Scientist: The target is a DUF2017 domain-containing protein from Actinomycetota.
Target sequence: MPGSDKPVAFERSENRTRILLGWEERELIADLAGQFRSVLAEDTSPDLRRLYPTAYPDDADKDSEYASLVHEDLLRLRLDAVETVEATAQADSIDADELAAWMALLTSLRLLLGTRLDISEEDGFDPDAADAPTRALLAWLGLLLEESVAAATAHLPPHTHQ
Starting binder, our first baseline: SPSLLSAKGLKAIIRFLRRYLADAFDEEDEERFERLAAAADDDDDDDDLRQVIAFLLRVYAREYRQ

Predicted complex (target, then binder):
């Protein structure tokens, strides 16, 4: 299994997670976090549609009320994640709450990029397409997310039926 | 927001994928990557970087989509 047996981005160590990314990869993540903040500030970008889906498609007034209540909470949570990732982009290790922020950012970026590519679940992986750099970024973020989930779930305590 | 990825970012992804896929590279893959990477260094053209990325994505797909 090429590359999949050894972590290249995140490695759990006791109650912390080590960030194994090199300087340039850390700088890329920080840049992406800042760009995501800018996209969120636009608020009307079509790239955001998967981040704020319609809840009541048959009742425009009800959907508008729901969207107003949820939008500010979701925006705040996402901006908090951006801030946390920017603050820890150069850290040697992060705690569980910080790792959750990294996972949230990675997930949000993948939703944003997926919306731009209009990728369905059955689109195949076409490396020769004109949008290959965007697909590479999506794949890279997916590899990071996969390792972050593995780090987050490593050494879960035995079930205490609690 | 038309581009989240600069040439600097592309190069970072190239380096990561090259390391991530290192055990999957055979001799032909090594030779191909060296030719493509050398071409990208010579003219710093976005099209050359796209070709390096496309090659790495083909190796990635070979290893994870079969």
């Amino acid at each position: 299994m090429p590359g999949s047996d050894k972590p290249v981005a995140f490695e759990r160590s006791e109650n912390r997670t080590r960030i194994l990314l090199g300087w340039e990869e850390r700088e890329l993540i920080a840049d992406l976090a800042g760009q995501f903040r800018s996209v969120l500030a636009e608020d009307t970008s079509p790239d955001l549609r998967r981040l704020y889906p319609t809840a009541y498609p048959d009742d425009a007034d009800k959907d508008s009320e729901y969207a107003s209540l949820v939008h500010e909470d979701l925006l705040r949570l996402r901006l908090d994640a951006v801030e946390t990732v920017e603050a820890t982009a150069q850290a040697d290790s992060i705690d569980a709450d910080e790792l959750a922020a990294w996972m949230a950012l990675l997930t949000s970026l993948r939703l944003l990029l997926g919306t731009r590519l209009d990728i369905s679940e059955e689109d195949g992986f076409d490396p020769d397409a004109a949008d290959a750099p965007t697909r590479a970024l999506l794949a890279w973020l997916g590899l990071l997310l996969e390792e972050s989930v593995a780090a987050a779930t490593a050494h879960l305590p035995p079930h205490t039926h609690q | 927001s038309p581009s989240l990825l600069s040439a600097k970012g592309l190069k970072a992804i190239i380096r990561f994928l090259r390391r991530y896929l290192a055990d999957a590279f055979d001799e032909e893959d090594e030779e191909r990557f060296e030719r493509l990477a050398a071409a990208a260094d010579d003219d710093d053209d976005d099209d050359d970087l796209r070709q390096v990325i496309a090659f790495l994505l083909r190796v990635y797909a070979r290893e994870y989509r079969q």
Every structure and every outcome we discuss is computed; "better" and "worse" come from predicted interfaces, not from measured affinities.

Scientist: First, I13L. In the baseline, I13 on the binder's first helix packs against the target's L28, L137 and W140. Does I13L give this binder better affinity for the target than the baseline has?

Colleague: No, poorer predicted affinity, so the baseline stays. That is hard to read from the contacts: L13 keeps all three neighbors and adds the target's A136. Both side chains are greasy and similar in size, so the contacts don't explain the loss.

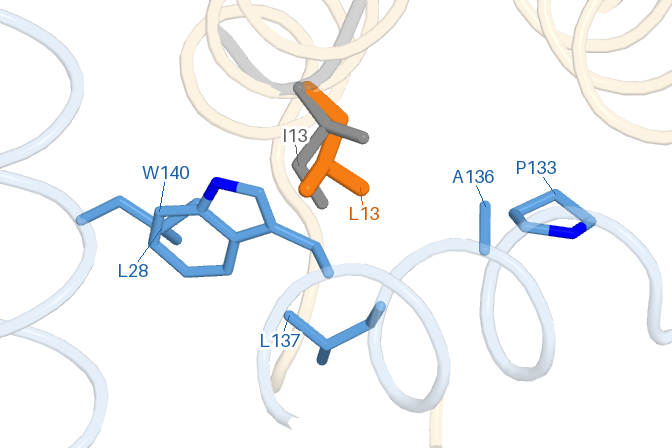
Close-up of I13L, with the old side chain in gray, the new one in orange and the target's L28, P133, A136, L137 and W140 in blue. In every panel, a dashed line is a polar contact in that particular model; the description keeps to bonds found in a majority of the models.

Scientist: Next, a double variant, F16I with A54K. F16, on the first helix, packs on the target's V8, E25, W140 and L144. A54, on the third helix, has no steady target contact. Briefly: F16I plus A54K and binding?

Colleague: Impairs it, and by a wide margin in the predictions. I16 keeps E25 and W140 but loses V8 and L144. K54 does find something new, packing on the target's P127 and A132 and hydrogen-bonding to the backbone of P127. The smaller, non-aromatic side chain at 16 probably fills less of that greasy patch, but with two mutations made together, the blame can't be assigned.

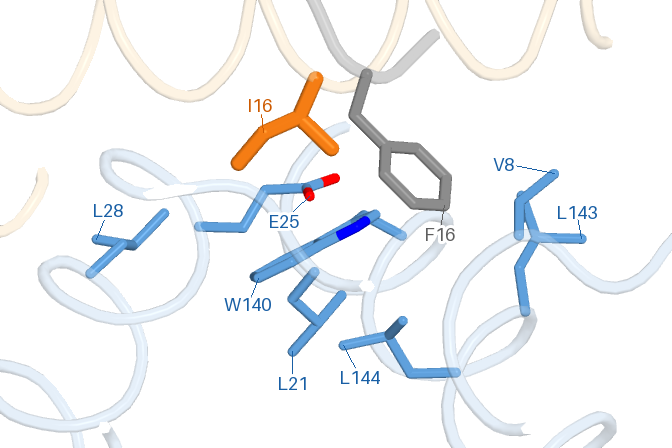
Close-up of F16I, showing the target's V8, L21, E25, L28, W140, L143 and L144.

Scientist: R15S, then. R15 is on the first helix and forms a salt bridge with the target's E24. Would swapping the baseline for the R15S variant improve our hit against the target?

Colleague: No, it's a lateral change as modelled, and the baseline stays. S15 is short and uncharged, so the salt bridge goes, leaving only a slight touch on the target's E25. Presumably that bridge contributes little to the predicted interface as a whole.

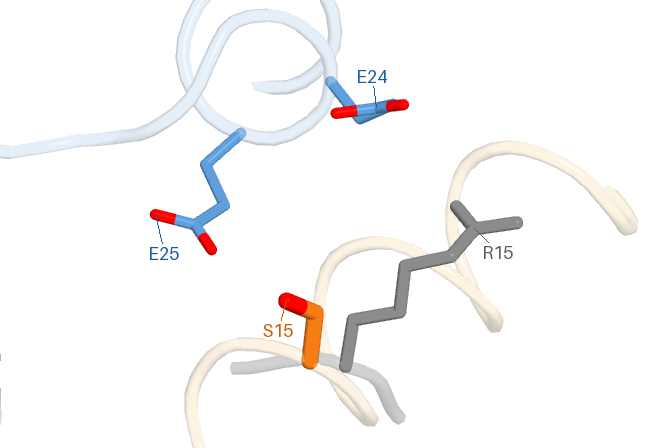
Close-up of R15S, showing the target's E24 and E25.

Scientist: Another pair: L5K and F16H. L5 sits in the binder's opening loop, against the target's L28, P133 and L137; F16 has the contacts you gave before. Does the pair give better affinity than the baseline has?

Colleague: No, far poorer predicted affinity. K5 leaves its three greasy neighbors and lies against the target's Q35 instead. H16 still packs on V8 and W140, and gains a hydrogen bond to W140, but loses E25 and L144. Nearby, the binder's L4 gives up its contacts with Q35 and L113. Putting polar groups where greasy ones sat is the likely problem, though the pair doesn't say which mutation matters more.

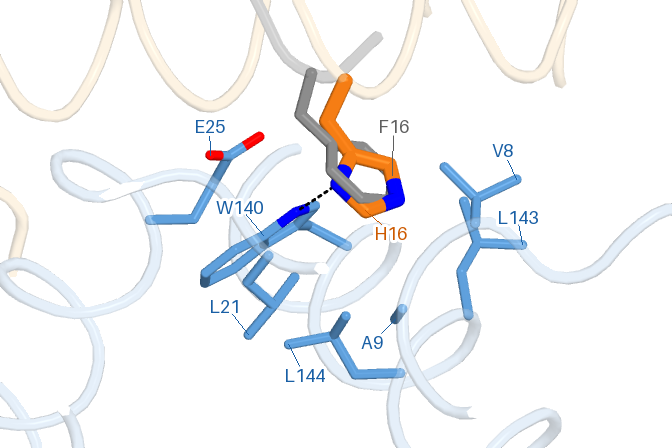
Close-up of F16H, showing the target's V8, A9, L21, E25, W140, L143 and L144.

Scientist: Y20F is a small mutation. Y20, further along the first helix, packs on the target's G3, V8 and L143, and its backbone hydrogen-bonds to the backbone of G3. Briefly: Y20F and binding?

Colleague: Predicted to impair it, so Y20 stays. F20 holds on to L143 but loses G3 and V8, including the backbone hydrogen bond. The two rings are nearly the same size, so the missing hydroxyl may matter, though the contacts don't show how.

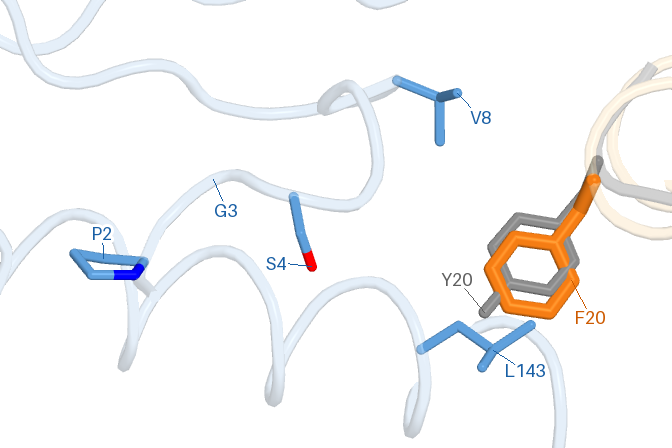
Close-up of Y20F, showing the target's P2, G3, S4, V8 and L143.

Scientist: Now R58E with Y60N, both on the third helix. R58 has no steady target contact, while Y60 packs on the target's L143. Would swapping the baseline for this variant improve our hit?

Colleague: No, a setback in the predictions. Neither E58 nor N60 makes a steady contact with the target. Asparagine is small and polar, a poor stand-in for an aromatic ring beside a leucine, so the loss at 60 is a plausible cause. R58E came along with it, though, and can't be cleared.

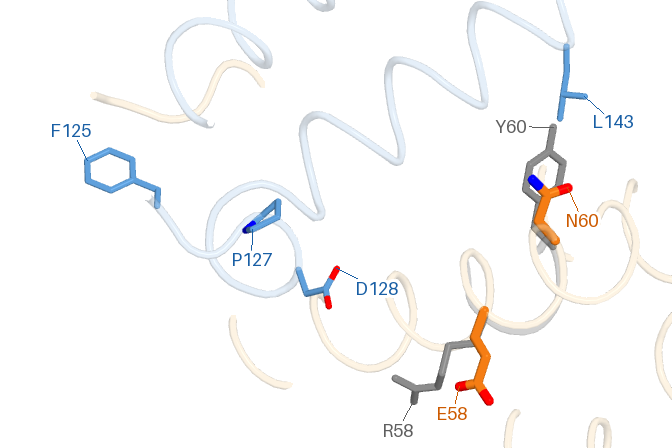
Close-up of Y60N and R58E, showing the target's F125, P127, D128 and L143.

Scientist: F16H again, this time with D23E instead of L5K. D23, near the end of the first helix, makes only a slight contact with the target's G3. Does this pair give better affinity than the baseline has?

Colleague: No, much poorer predicted affinity. H16 packs on the target's E25 and W140 and hydrogen-bonds to both, yet V8 and L144 are lost. E23 has no steady contact. Two hydrogen bonds apparently don't make up for the lost greasy contact. F16H has now done badly with two different partners, which points toward position 16 without isolating it.

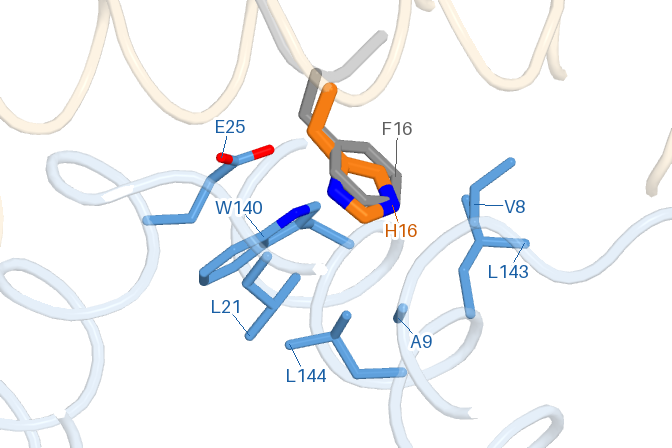
Close-up of F16H in the variant that also carries D23E, showing the target's V8, A9, L21, E25, W140, L143 and L144.

Scientist: Back to position 13 with I13R, which puts a long, charged side chain where I13 meets L28, L137 and W140. Briefly: I13R and binding?

Colleague: Impairs it badly, by prediction. The model no longer places the binder on the target with any confidence, so there are no new contacts worth reading. The likely reason is a positive charge facing a greasy surface.

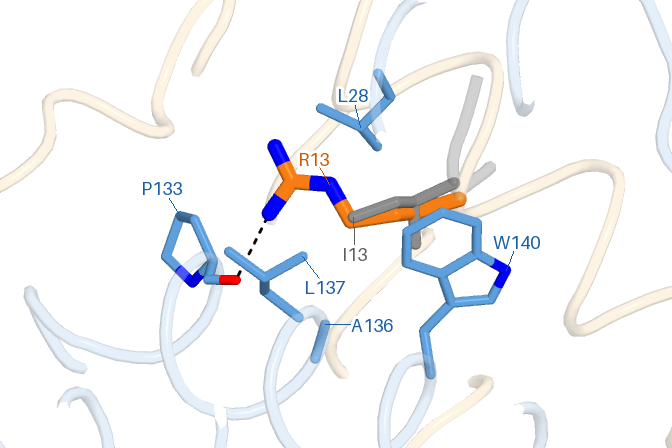
Close-up of I13R, showing the target's L28, P133, A136, L137 and W140.

Scientist: R15K keeps the positive charge that R15 points at the target's E24. Would swapping the baseline for the R15K variant improve our hit?

Colleague: No, it's a lateral change in the predictions. K15 makes the same salt bridge with E24, as its like charge would suggest. Since R15S also came out level, this position looks tolerant.

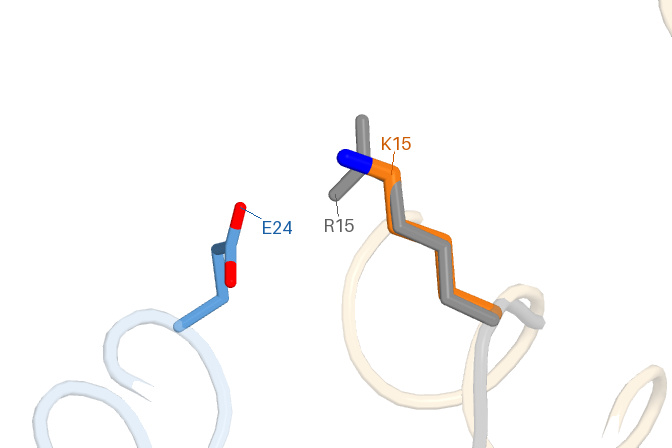
Close-up of R15K, showing the target's E24.

Scientist: R65Y is in the loop at the binder's far end, where R65 has no steady target contact. Does R65Y give better affinity than the baseline has?

Colleague: No, about equal predicted affinity. Y65 does pack on the target's F125, one aromatic ring against another, but that extra contact seems too marginal to move the prediction.

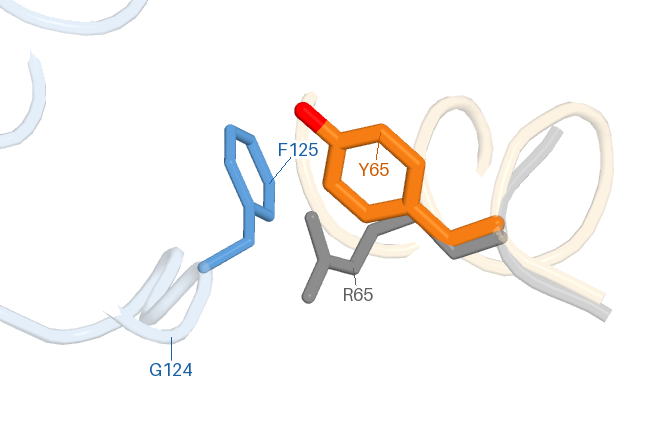
Close-up of R65Y, showing the target's G124 and F125.

Scientist: D23S by itself, then. D23 has just that slight contact with the target's G3. Briefly: D23S and binding?

Colleague: No effect expected. S23 has no steady contact, and there was little to lose. Elsewhere, the binder's R50 picks up a hydrogen bond to the backbone of the target's A129, with no visible benefit.

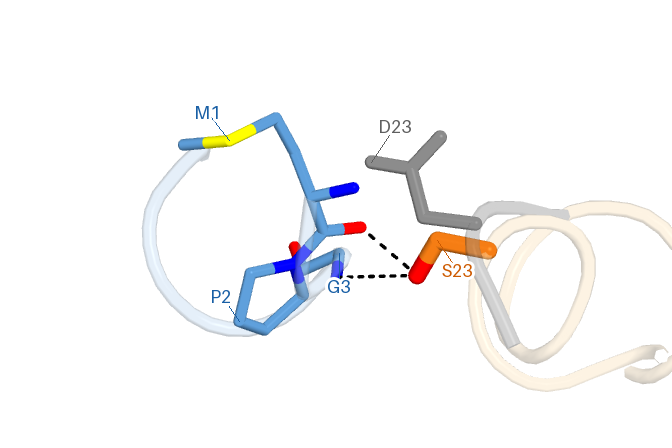
Close-up of D23S, showing the target's M1, P2 and G3.

Scientist: P2R is in the opening loop, where the binder's P2 lightly touches the target's R116. Would swapping the baseline for the P2R variant improve our hit?

Colleague: No, another lateral change, as predicted. R2 makes no steady contact; it carries the same charge as R116, so it has little reason to stay close. The binder's L4 and F16 each gain a greasy neighbor on the target, L32 and L21, without shifting the result.

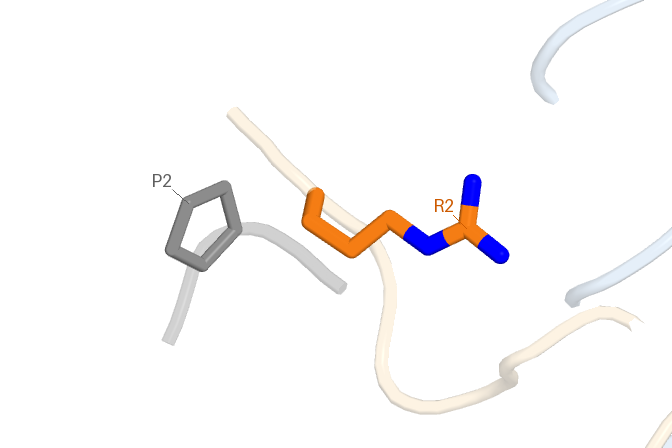
Close-up of P2R, with the old binder laid onto the new pose; no target residue is close enough to be drawn.

Scientist: Y20E puts a negative charge where Y20 packs on the target's G3, V8 and L143. Does Y20E give better affinity than the baseline has?

Colleague: No, far poorer predicted affinity. E20 loses all of those contacts and sits close to the target's E147, which is also negative. Like charges repel, and that probably adds to the cost of losing the ring.

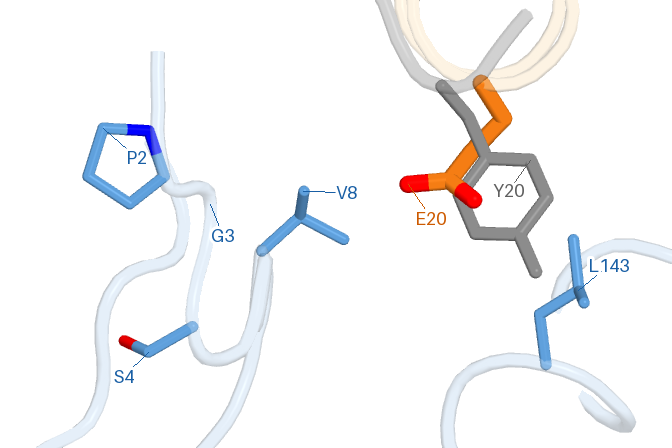
Close-up of Y20E, showing the target's P2, G3, S4, V8 and L143.

Scientist: R50Q is on the third helix, where R50 packs on the target's P133. Briefly: R50Q and binding?

Colleague: No effect, according to the predictions. Q50 still packs on P133, so the charge seems unnecessary for that contact. A few neighbors shuffle: the binder's F16 gains L21 and L143, while I53 loses A132.

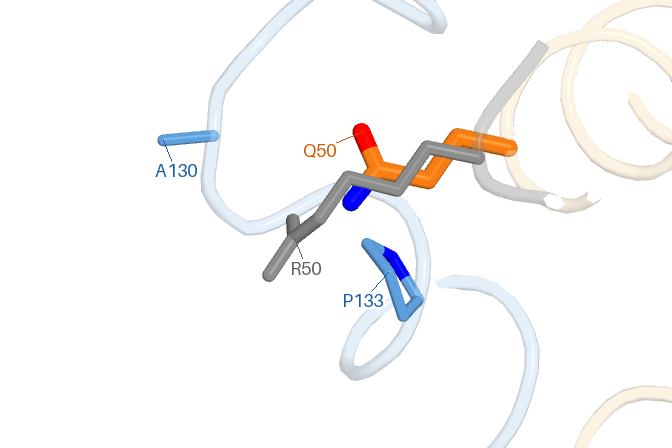
Close-up of R50Q, showing the target's A130 and P133.

Scientist: S1A with R58Q. S1, at the very start of the binder, hydrogen-bonds to the target's D47 and R116; R58 has no steady contact. Would swapping the baseline for this variant improve our hit?

Colleague: No, it's a lateral change in the modelling. A1 can't replace the serine's hydroxyl and only grazes D47 and R116, while Q58 touches nothing steadily. The hydrogen bonds at this end are probably worth little to the prediction.

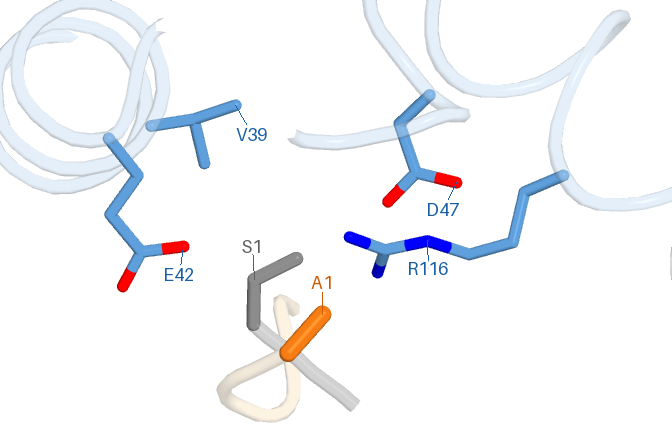
Close-up of S1A, showing the target's V39, E42, D47 and R116.

Scientist: L4F with A12I. L4, in the opening loop, packs on the target's Q35, L113 and R116, and its backbone hydrogen-bonds to Q35. A12, on the first helix, packs on E24. Does the pair give better affinity than the baseline has?

Colleague: Yes, better predicted affinity, and this variant becomes the new baseline. F4 keeps the old contacts, backbone hydrogen bond included, and adds the target's L32 and L112. I12 keeps E24 and adds E25 and L28. Both side chains are larger and greasy, so they likely cover more of the target's surface. The two share the credit, since neither was tried alone.

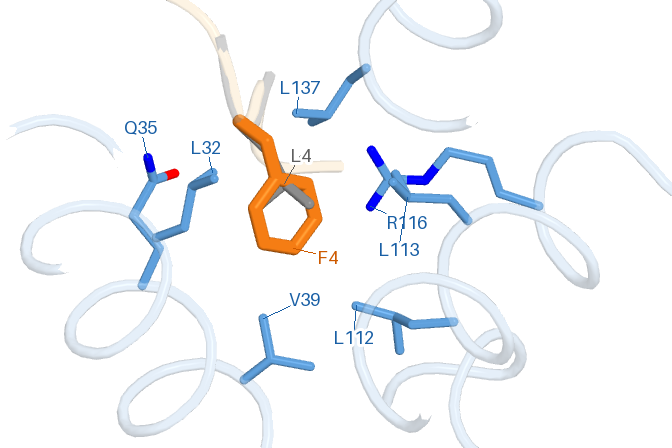
Close-up of L4F, showing the target's L32, Q35, V39, L112, L113, R116 and L137.

Scientist: So the baseline now carries F4 and I12. On it, Y20R with I53Y. Y20 here packs on the target's V8 and L143, and I53, on the third helix, packs on A132 and A136. Briefly: this pair and binding?

Colleague: Predicted to impair it, so the F4 and I12 baseline stays. R20 keeps V8 but loses L143. Y53 reaches the target's F125 and hydrogen-bonds to the backbone of A136, but loses A132. The binder's K8 also drops its salt bridge with the target's E27. A charged side chain probably suits L143 poorly, but the pair doesn't separate the two mutations.

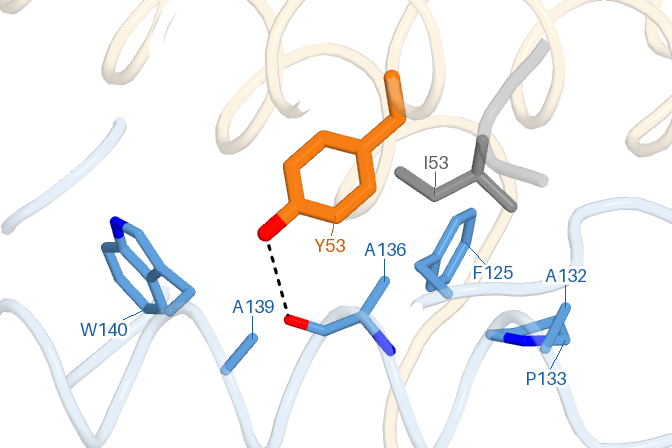
Close-up of I53Y, showing the target's F125, A132, P133, A136, A139 and W140.

Scientist: I13L once more, now on the baseline with F4 and I12. I13 still packs on the target's L28, L137 and W140. Would swapping the baseline for the I13L variant improve our hit?

Colleague: Yes, an improvement by prediction, and it becomes the baseline. L13 packs on A136, L137 and W140 and gives up L28, which I12 already covers. The binder's I53 also gains P133. The same mutation looked worse on the starting binder, so its effect seems to depend on its neighbors, perhaps on the bulkier residue at 12.

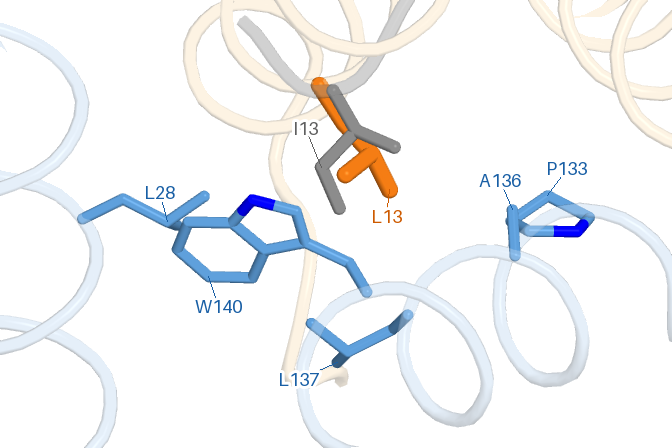
Close-up of I13L on the baseline with F4 and I12, showing the target's L28, P133, A136, L137 and W140.

Scientist: And Y20R with I53Y again, on the baseline that now has F4, I12 and L13. Y20 packs on the target's P2, G3, V8 and L143; I53 packs on A132, P133 and A136. Does the pair give better affinity than the baseline has?

Colleague: No, far poorer predicted affinity, and the whole binder shifts in its modelled pose. R20 does form a salt bridge with the target's E147, but loses P2 and L143. Y53 gains F125 and a hydrogen bond to the backbone of A136, but loses A132 and P133. The new polar contacts apparently don't repay the lost greasy ones, and again the two mutations can't be told apart.

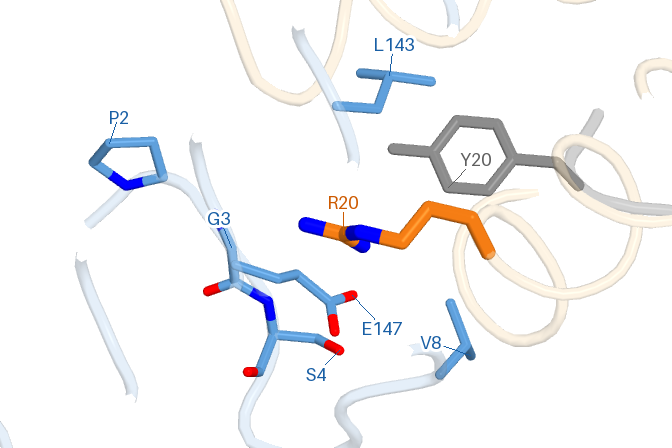
Close-up of Y20R, showing the target's P2, G3, S4, V8, L143 and E147.

Scientist: Which design stands as the best, then?

Colleague: The starting binder with L4F, A12I and I13L, predicted to be far better than where it began.
Final binder: SPSFLSAKGLKILIRFLRRYLADAFDEEDEERFERLAAAADDDDDDDDLRQVIAFLLRVYAREYRQ

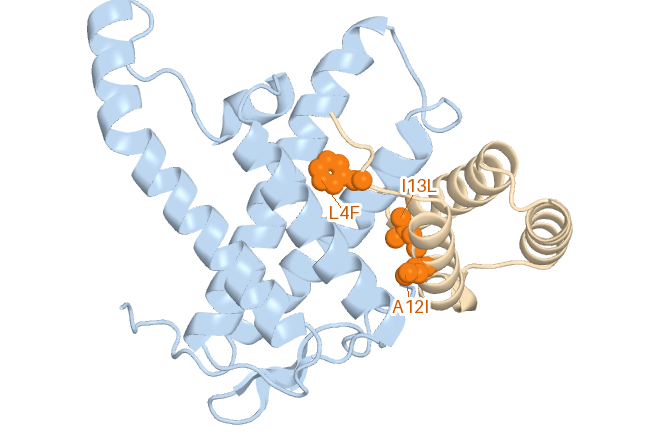
The whole final complex, with the target in pale blue, the binder in pale orange and the side chains that differ from the start as orange spheres.

Scientist: So what does this target want from a binder?

Colleague: Mostly, the predictions favor greasy side chains on a greasy surface. Position 13 faces the target's A136, L137 and W140 and wants an aliphatic residue; leucine is favored once F4 and I12 are present, isoleucine without them, and arginine is ruled out. Positions 4 and 12 favor more bulk, phenylalanine and isoleucine, though that rests on one joint variant.

Scientist: And the aromatic positions?

Colleague: Keep Y20: phenylalanine is predicted to be worse and glutamate far worse, while arginine failed only alongside I53Y. Keep F16 beside the target's V8 and W140; isoleucine and histidine both came with large predicted losses, though always with a second mutation. Y60 against L143, and the aliphatic residues at 5 and 53, look worth keeping on similar, shared evidence.

Scientist: What about charge?

Colleague: The target's E24, E25 and E27 suit basic side chains, and the final model pairs them with the binder's R15, R19 and K8. But R15 can become serine at no predicted cost, and the other two were never tested. Positions 2, 23, 50 and 65 also tolerated their single mutations, so they offer freedom rather than gains. What to avoid is a charge in the greasy center, a negative one near the target's E147, and trading a well-packed side chain for a new hydrogen bond or salt bridge.